Side-chain swaps in an antibody Fv against a Solirubrobacterales autotransporter

Target, an autotransporter from Solirubrobacterales (possibly a single domain of it): MATSSATATGRDRPVKEHVDLVLVKKSGMTKFEHKGRATGTVAGTVRSRITLTHSVVLKGTVTITTAAGAVRMTVDGRARSLGLRTKFTGKATIAGGTGRYAKATGVGRFTGVVNRDTWHATIDATGTYRY

Starting Fv, numbered sequentially along each chain: VH: EVQLQQSGPELVQPGASVKISCKTSGYTFTDYAIHWVKQSHGKSLEWIGGIIVITDVTSYKQSFKDKATLTVDKSSSTAYMELNSLTSEDSAVYYCATYGLRYWGQGTLVTVSA VL: DILLTQSPAILSVSPGERVSFSCRASQSVLLILHWFQQRINGSPRLLIEYASTLASGIPSRFSGSGSGTDFTLTINSVESEDIADYYCQQTFSDPRTFGSGTKLEIK

Backbone model:
Amino acid sequence: MATSSATATGRDRPVKEHVDLVLVKKSGMTKFEHKGRATGTVAGTVRSRITLTHSVVLKGTVTITTAAGAVRMTVDGRARSLGLRTKFTGKATIAGGTGRYAKATGVGRFTGVVNRDTWHATIDATGTYRY
Amino acid sequence: EVQLQQSGPELVQPGASVKISCKTSGYTFTDYAIHWVKQSHGKSLEWIGGIIVITDVTSYKQSFKDKATLTVDKSSSTAYMELNSLTSEDSAVYYCATYGLRYWGQGTLVTVSA
Amino acid sequence: DILLTQSPAILSVSPGERVSFSCRASQSVLLILHWFQQRINGSPRLLIEYASTLASGIPSRFSGSGSGTDFTLTINSVESEDIADYYCQQTFSDPRTFGSGTKLEIK
Repeated sequence: MATSSATATGRDRPVKEHVDLVLVKKSGMTKFEHKGRATGTVAGTVRSRITLTHSVVLKGTVTITTAAGAVRMTVDGRARSLGLRTKFTGKATIAGGTGRYAKATGVGRFTGVVNRDTWHATIDATGTYRY
Repeated sequence: EVQLQQSGPELVQPGASVKISCKTSGYTFTDYAIHWVKQSHGKSLEWIGGIIVITDVTSYKQSFKDKATLTVDKSSSTAYMELNSLTSEDSAVYYCATYGLRYWGQGTLVTVSA
Repeated sequence: DILLTQSPAILSVSPGERVSFSCRASQSVLLILHWFQQRINGSPRLLIEYASTLASGIPSRFSGSGSGTDFTLTINSVESEDIADYYCQQTFSDPRTFGSGTKLEIK
């Protein structure tokens, strides 16, 4: 009788992302805006706005834009090392979307490496989502 | 090998401008920022500002915001700092540095004569 | 602006002695504090980054320690080539700032 409710319409799906970011705007050592590209499960262009508190606590928003719509996320992370290449880890939560992603929900974890000279970053993330 | 070669010494009159060059080699110019540092005779080092080469994003110490202008020419892997409206207080050695301050130019002496 | 206070202004030592340089920040910079050497007529040379990480090509007689507001650069056994001015720098906050320097001399 019961078909698996784990088919695409009823389950969280895995997501794996790689993101490359370059700095486009900076205010001191506290506020940063980036642009870049995401590859993987949701591929597209990326914009971010990040607040960094005392070089350690990261909070902000990230938007991935695709031909099918956009996904907006909140991010919350912390530095795990301090150096020219600084490692951050944290959580990303879908906070909204457009088009295909208008009703998207999801949560993931990320690891990023930030160059503290140029503020460019590379990020790898995994998690689950529905849309 | 990473090298930063700065333009030679400048002797200028008050009110003039000077543009110091910093030609880089031995690394990928667009991968790093260029920073500029002032050292007045017998005094400590003072950060002027920096420029992120690939995006042209600049940051300046507030006291230099109207004094210095940082630019880059990616095609020649060269960074520039222009100092305007020079006074005797601007007489100093000026350094460029890159790669997280691991590599420094040889310095450029600017002397502002009365 | 974060003030870095170096003391003493002058250290006078004999070759082979152990010497320590002090740098104190007006507020915490965590570990984001660097040390430079500048020989007479030379450019600054990075010795230690991020409080305790020895830069590539720097002799092992140099070491760094500290965190927060109090930092130390140590030369375990001073050599004549170590005669120079020594500066700390923070890059925790803009503007980046340098300390006032400590001059190392031979007796």

All structures and outcomes here were computed, and none was measured in an assay.

Round 1. VH Y32T in CDR-H1 and VL D94E in CDR-L3 were made together. VH Tyr32 had only grazed target Arg85, Asn115, Asp117 and Thr118, while VL Asp94 had formed a salt bridge with target Lys26 and rested against Met29. The variant was predicted to bind more tightly than the starting design and became the parent. VH Thr32 just brushed target Thr118, and VL Glu94 kept the aspartate's partners. VH Ser59 gained a hydrogen bond to target Lys26, and target Asp117 acquired a salt bridge with VL Arg96 while exchanging a backbone hydrogen bond from VH Ala33 for one from VH Gly100. A smaller residue at VH 32 or a longer acid at VL 94 may have let the loops settle differently, but neither swap could be credited alone.

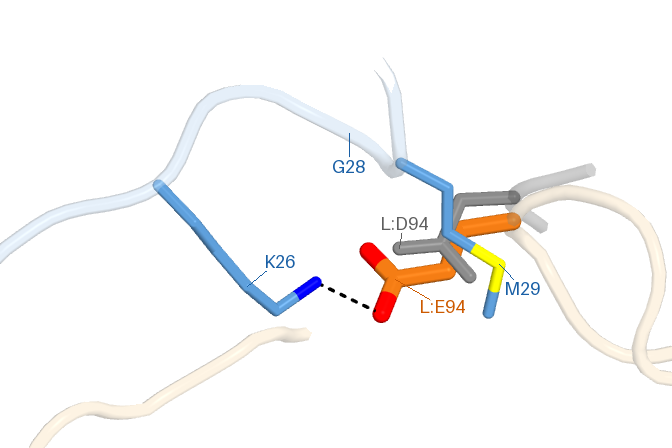
VL D94E beside target Lys26, Gly28 and Met29, with the old side chain in gray, the new one in orange and target residues in blue. Here and below, any dashes link polar atoms that lie close in one sampled model; the text goes by what most predictions agree on, which may be fewer bonds.

Round 2. VL F92D replaced a CDR-L3 phenylalanine that lay against the target loop residues His54 and Ser55. Predicted binding was about the same, and the parent was kept. VL Asp92 hydrogen-bonded to both residues, VL Ser28 and Leu30 picked up contacts with target His54, and the bond from the VH Ala33 backbone to target Asp117 returned. The salt bridge between VL Arg96 and target Asp117 was lost, however. This polar patch appeared to accept either aromatic packing or hydrogen bonding, with gains and losses roughly cancelling.

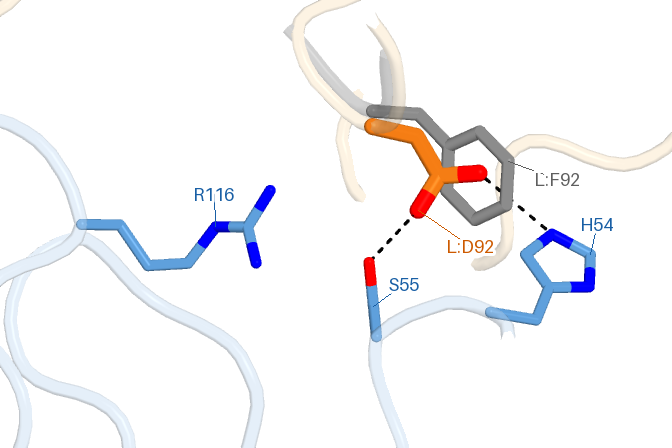
VL F92D with target His54, Ser55 and Arg116.

Round 3. VH R102A shortened a CDR-H3 arginine that made only glancing contact with target Leu84. The variant was predicted to bind more weakly and was set aside. VH Ala102 had no stable contact with the target. So small a loss of contact did not explain the result; the arginine may have helped through its charge or by supporting the loop's shape.

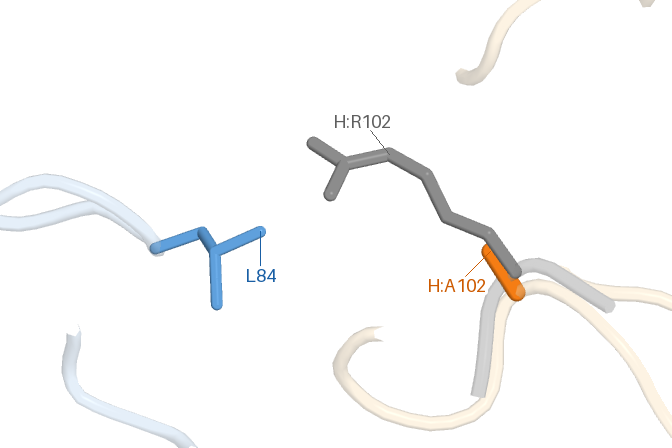
VH R102A near target Leu84.

Round 4. VL E94K reversed the charge of the CDR-L3 residue that paired with target Lys26 and leaned on Met29. The prediction was for far weaker binding, so VL Glu94 stayed. The variant could not be placed on the target with confidence, leaving its contacts unknown. Aspartate and glutamate had both formed the salt bridge, and a lysine probably replaced that attraction with repulsion.

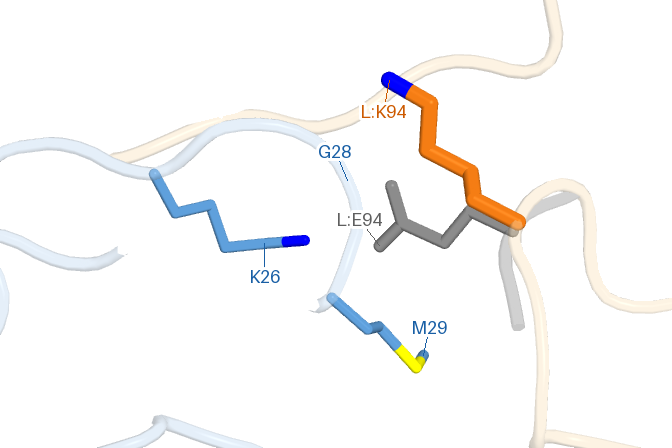
VL E94K laid onto the parent's pose, with target Lys26, Gly28 and Met29.

Round 5. VH I54R changed a CDR-H2 isoleucine that, in the parent, only skimmed the target strand residues Val22 and His120. This variant was predicted to bind more tightly and took over as the parent. VH Arg54 packed against target Val22, with no new salt bridge. Its long aliphatic stem may have reached a surface that the shorter, branched isoleucine covered poorly, while leaving the charged tip in solvent.

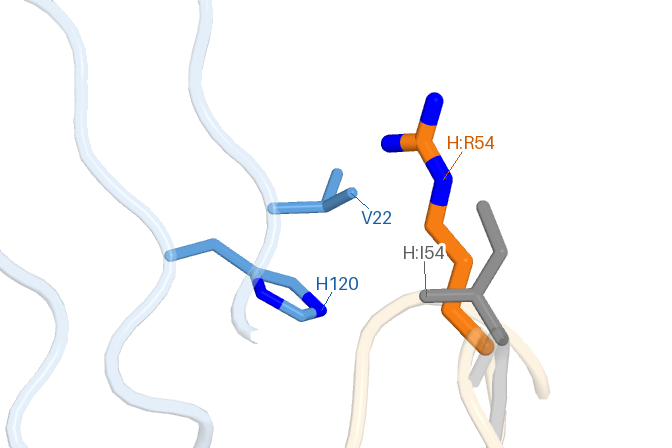
VH I54R with target Val22 and His120.

Round 6. VH G100A added a methyl group in CDR-H3, where the glycine had hydrogen-bonded to target Asp117 through its backbone. Tighter binding was predicted, and the swap was carried forward into a new parent. VH Ala100 retained the bond and packed against target Leu84 and Asp117, and the neighboring VH Tyr99 also came to rest on Leu84. The methyl probably filled a small gap, and it may have stiffened the loop as well.

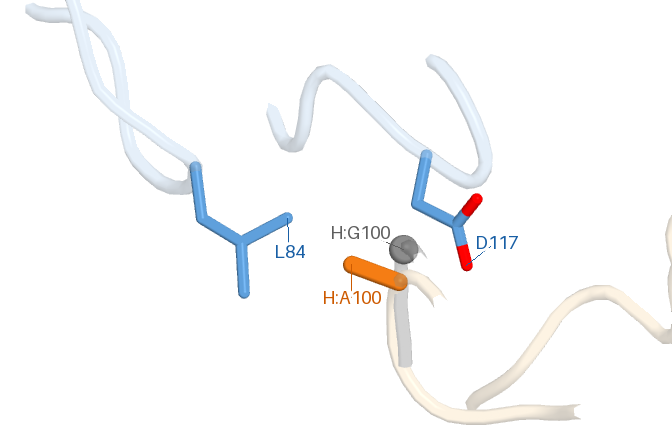
VH G100A with target Leu84 and Asp117.

Round 7. VL Y50E put an acid in place of the CDR-L2 tyrosine that spanned target Leu82, Gly83, Leu84 and Arg116. The variant was predicted to bind more weakly than the parent and was dropped. VL Glu50 touched target Gly83 and hydrogen-bonded to the Leu84 backbone, but formed no salt bridge with Arg116. VL Ile32 lost its packing on target Arg116, as did VL Arg96 on target Met29. A hydrogen bond seemed a poor exchange for a broad ring covering a largely nonpolar loop.

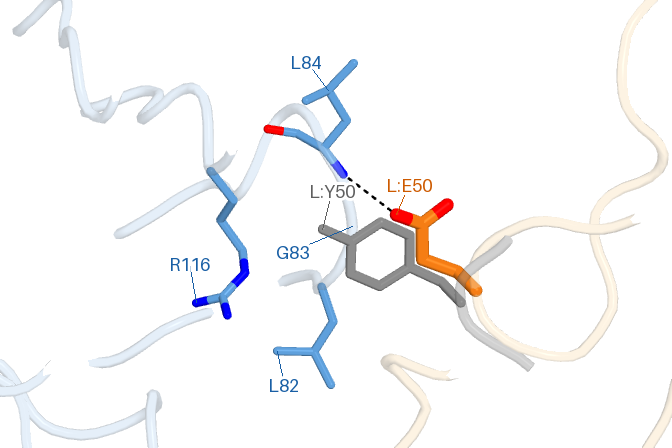
VL Y50E with target Leu82, Gly83, Leu84 and Arg116.

Round 8. VH Y99N and VH A100Y were combined in CDR-H3. Both old residues had packed against target Leu84, and VH Ala100 had also contacted target Asp117 through its side chain and backbone. The pair weakened predicted binding, and neither swap was retained. VH Asn99 barely reached target Leu84 and Asp117, whereas VH Tyr100 kept the alanine's contacts and extended to target Arg116. The VH Ala33 backbone bond to target Asp117 reappeared, but VL Arg96 left target Met29. Either losing the ring at VH 99 or crowding at VH 100 could have been responsible.

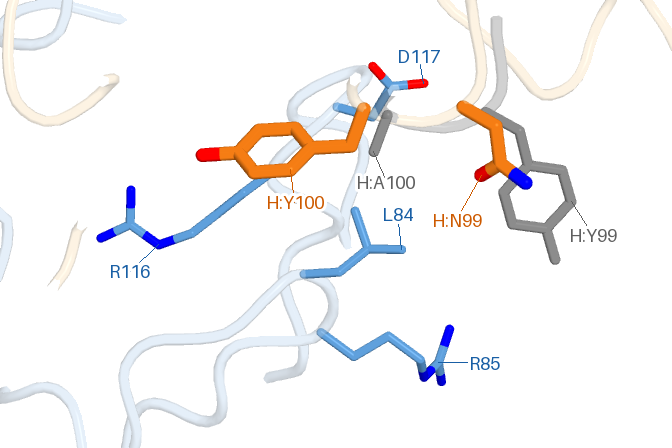
VH Y99N and VH A100Y with target Leu84, Arg85, Arg116 and Asp117.

Round 9. VL Y50L exchanged the tyrosine covering target Leu82, Gly83, Leu84 and Arg116 for an aliphatic residue. The variant was predicted to bind more weakly, leaving the parent in place. VL Leu50 reached only target Leu82 and Gly83, and target Arg116 lost both the packing of VL Ile32 and the backbone hydrogen bond from VL Thr91. Hydrophobicity alone was apparently insufficient. Together with round 7, this suggested that the tyrosine's size and flat ring helped hold target Arg116 among its VL partners.

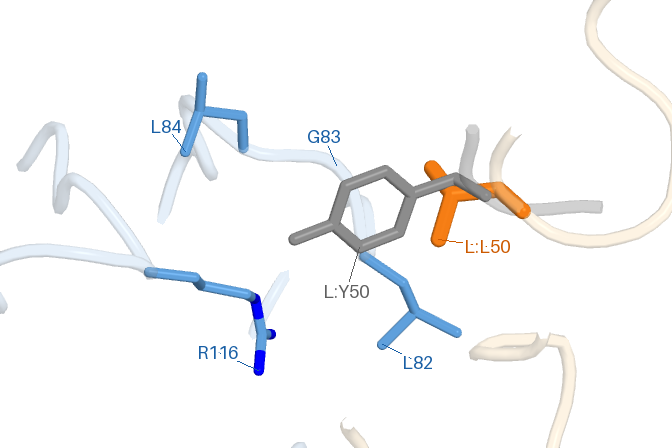
VL Y50L with target Leu82, Gly83, Leu84 and Arg116.

Round 10. VL S93A removed the hydroxyl from a CDR-L3 serine in marginal contact with target Met29. No clear change in binding was predicted, and the serine was kept. VL Ala93 touched the methionine just as lightly, although VH Tyr99 no longer packed against target Leu84. The hydroxyl had no evident partner on the target, which probably made it dispensable.

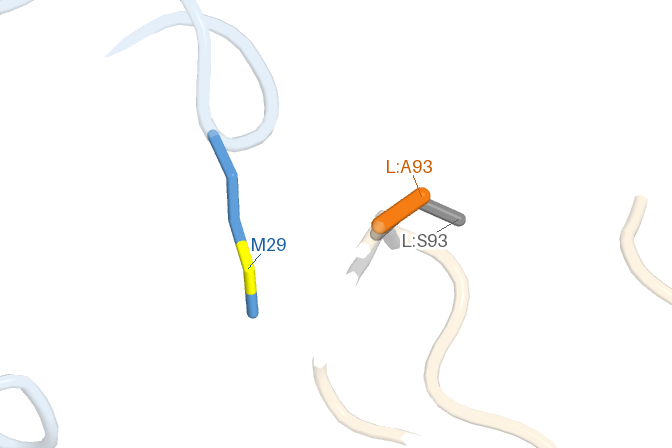
VL S93A near target Met29.

Round 11. VL L30I moved the branch point of a CDR-L1 side chain resting on target Leu82. The variant was predicted to bind about as tightly as the parent, which it did not replace. VL Ile30 made the same contact, suggesting that this spot accepted either shape of a medium-sized hydrophobic residue.

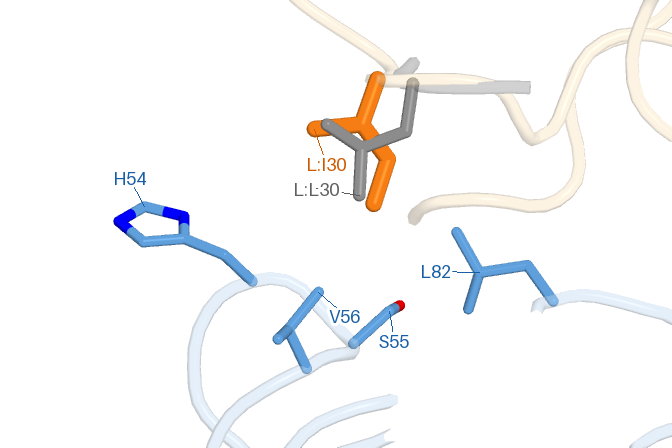
VL L30I with target His54, Ser55, Val56 and Leu82.

Round 12. VH V57M lengthened a CDR-H2 residue that sat on the target strand at Leu23 and Val24. Weaker binding was predicted, so the valine remained. VH Met57 kept those contacts and stretched on to target Lys25 and Lys26, but VH Tyr99 came off target Leu84 and VL Arg96 came off target Met29. The longer, more flexible side chain may have shifted the Fv, giving a wider local footprint at the expense of overall fit.

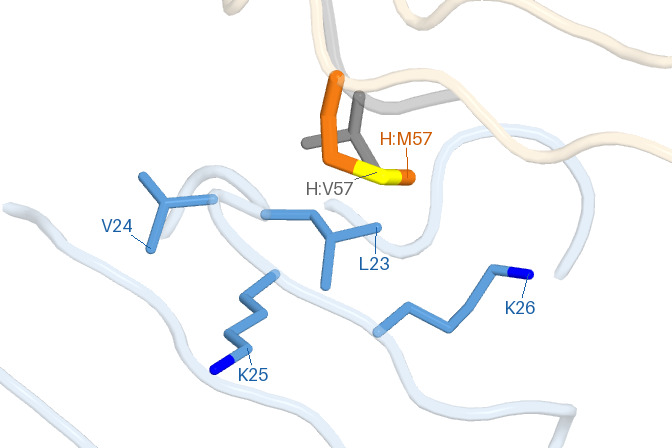
VH V57M along target Leu23, Val24, Lys25 and Lys26.

Round 13. VH A33L enlarged the CDR-H1 alanine packed against target Asp117. This variant was predicted to bind far more weakly and was discarded. VH Leu33 still contacted the aspartate, but target Arg116 lost its packing with VL Ile32 and Tyr50, and target Leu84 lost VH Tyr99. The space beside target Asp117 was probably too tight for leucine, whose bulk may have displaced the loop carrying both Arg116 and Asp117.

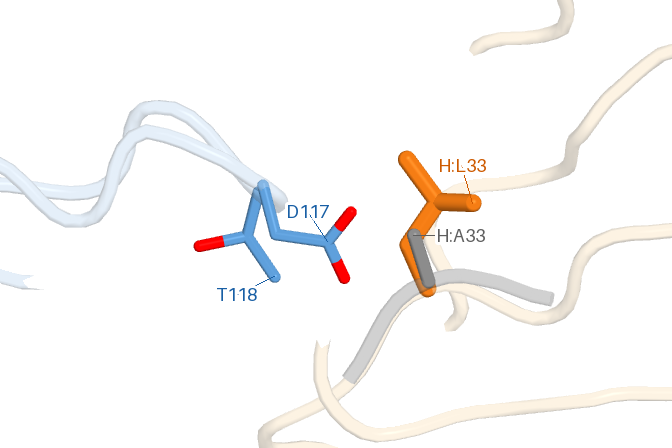
VH A33L with target Asp117 and Thr118.

Round 14. VH T55S took a methyl group from the CDR-H2 threonine that packed against target Val22 and Leu23 and hydrogen-bonded to the Leu23 backbone. Predicted binding was essentially unchanged, and the parent stood. VH Ser55 kept the hydrogen bond but gave up the packing, and VH Tyr99 again left target Leu84. The hydroxyl therefore seemed to matter more than the methyl. As in round 10, losing the VH Tyr99 contact carried no clear penalty, so that loss alone was unlikely to explain rounds 12 and 13.

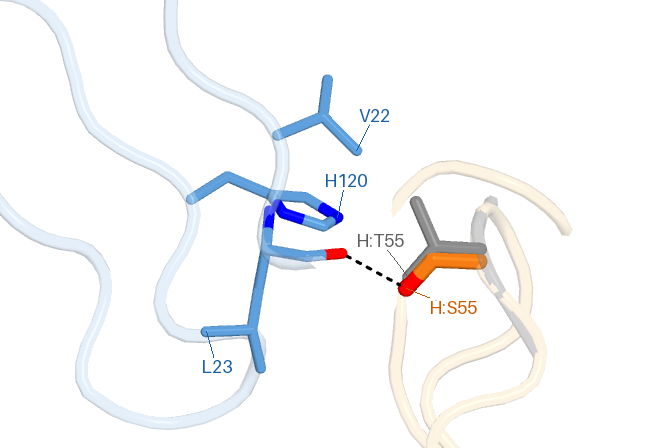
VH T55S with target Val22, Leu23 and His120.

The best design overall was the parent from round 6, carrying VH Y32T, I54R and G100A together with VL D94E. Its interface was modelled with confidence, and it was predicted to bind far more tightly than the starting Fv.

Final Fv: VH: EVQLQQSGPELVQPGASVKISCKTSGYTFTDTAIHWVKQSHGKSLEWIGGIIVRTDVTSYKQSFKDKATLTVDKSSSTAYMELNSLTSEDSAVYYCATYALRYWGQGTLVTVSA VL: DILLTQSPAILSVSPGERVSFSCRASQSVLLILHWFQQRINGSPRLLIEYASTLASGIPSRFSGSGSGTDFTLTINSVESEDIADYYCQQTFSEPRTFGSGTKLEIK

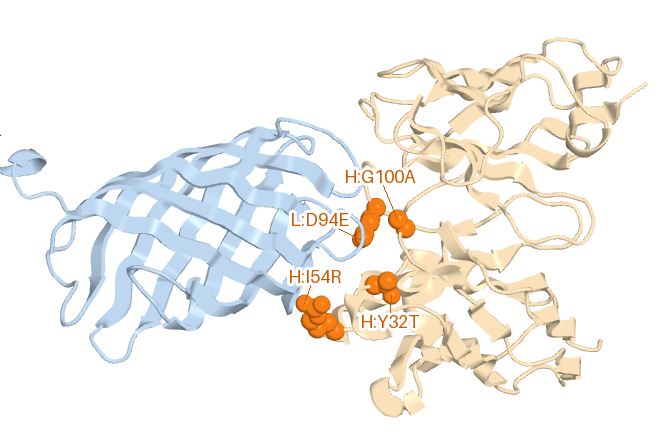
The whole final complex, with the target in pale blue, the Fv in pale orange and the side chains that differ from the start as orange spheres.

The predictions favored a close fit around target Arg116, Asp117 and the Leu82–Leu84 loop. Target Asp117 was held by VH His35, VL Arg96 and the VH Ala100 backbone, and small side chains suited its surroundings: alanine over leucine at VH 33, and alanine over glycine at VH 100. Tyrosine was preferred at VL 50, where it covered the Leu82–Leu84 loop and Arg116, with leucine or isoleucine at VL 30 against target Leu82. Target Lys26 called for an acid at VL 94. Along the target's Val22–Val24 strand, the predictions favored arginine at VH 54, a hydroxyl at VH 55 and a compact valine at VH 57, while VL 92 and 93 tolerated the alternatives tried. The changes most strongly disfavored were a positive charge facing target Lys26 and added bulk at VH 33. The predictions also argued against replacing VL Tyr50 with glutamate or leucine, lengthening VH Val57, combining VH Y99N with A100Y, and trimming VH Arg102, despite how little of the target it touched.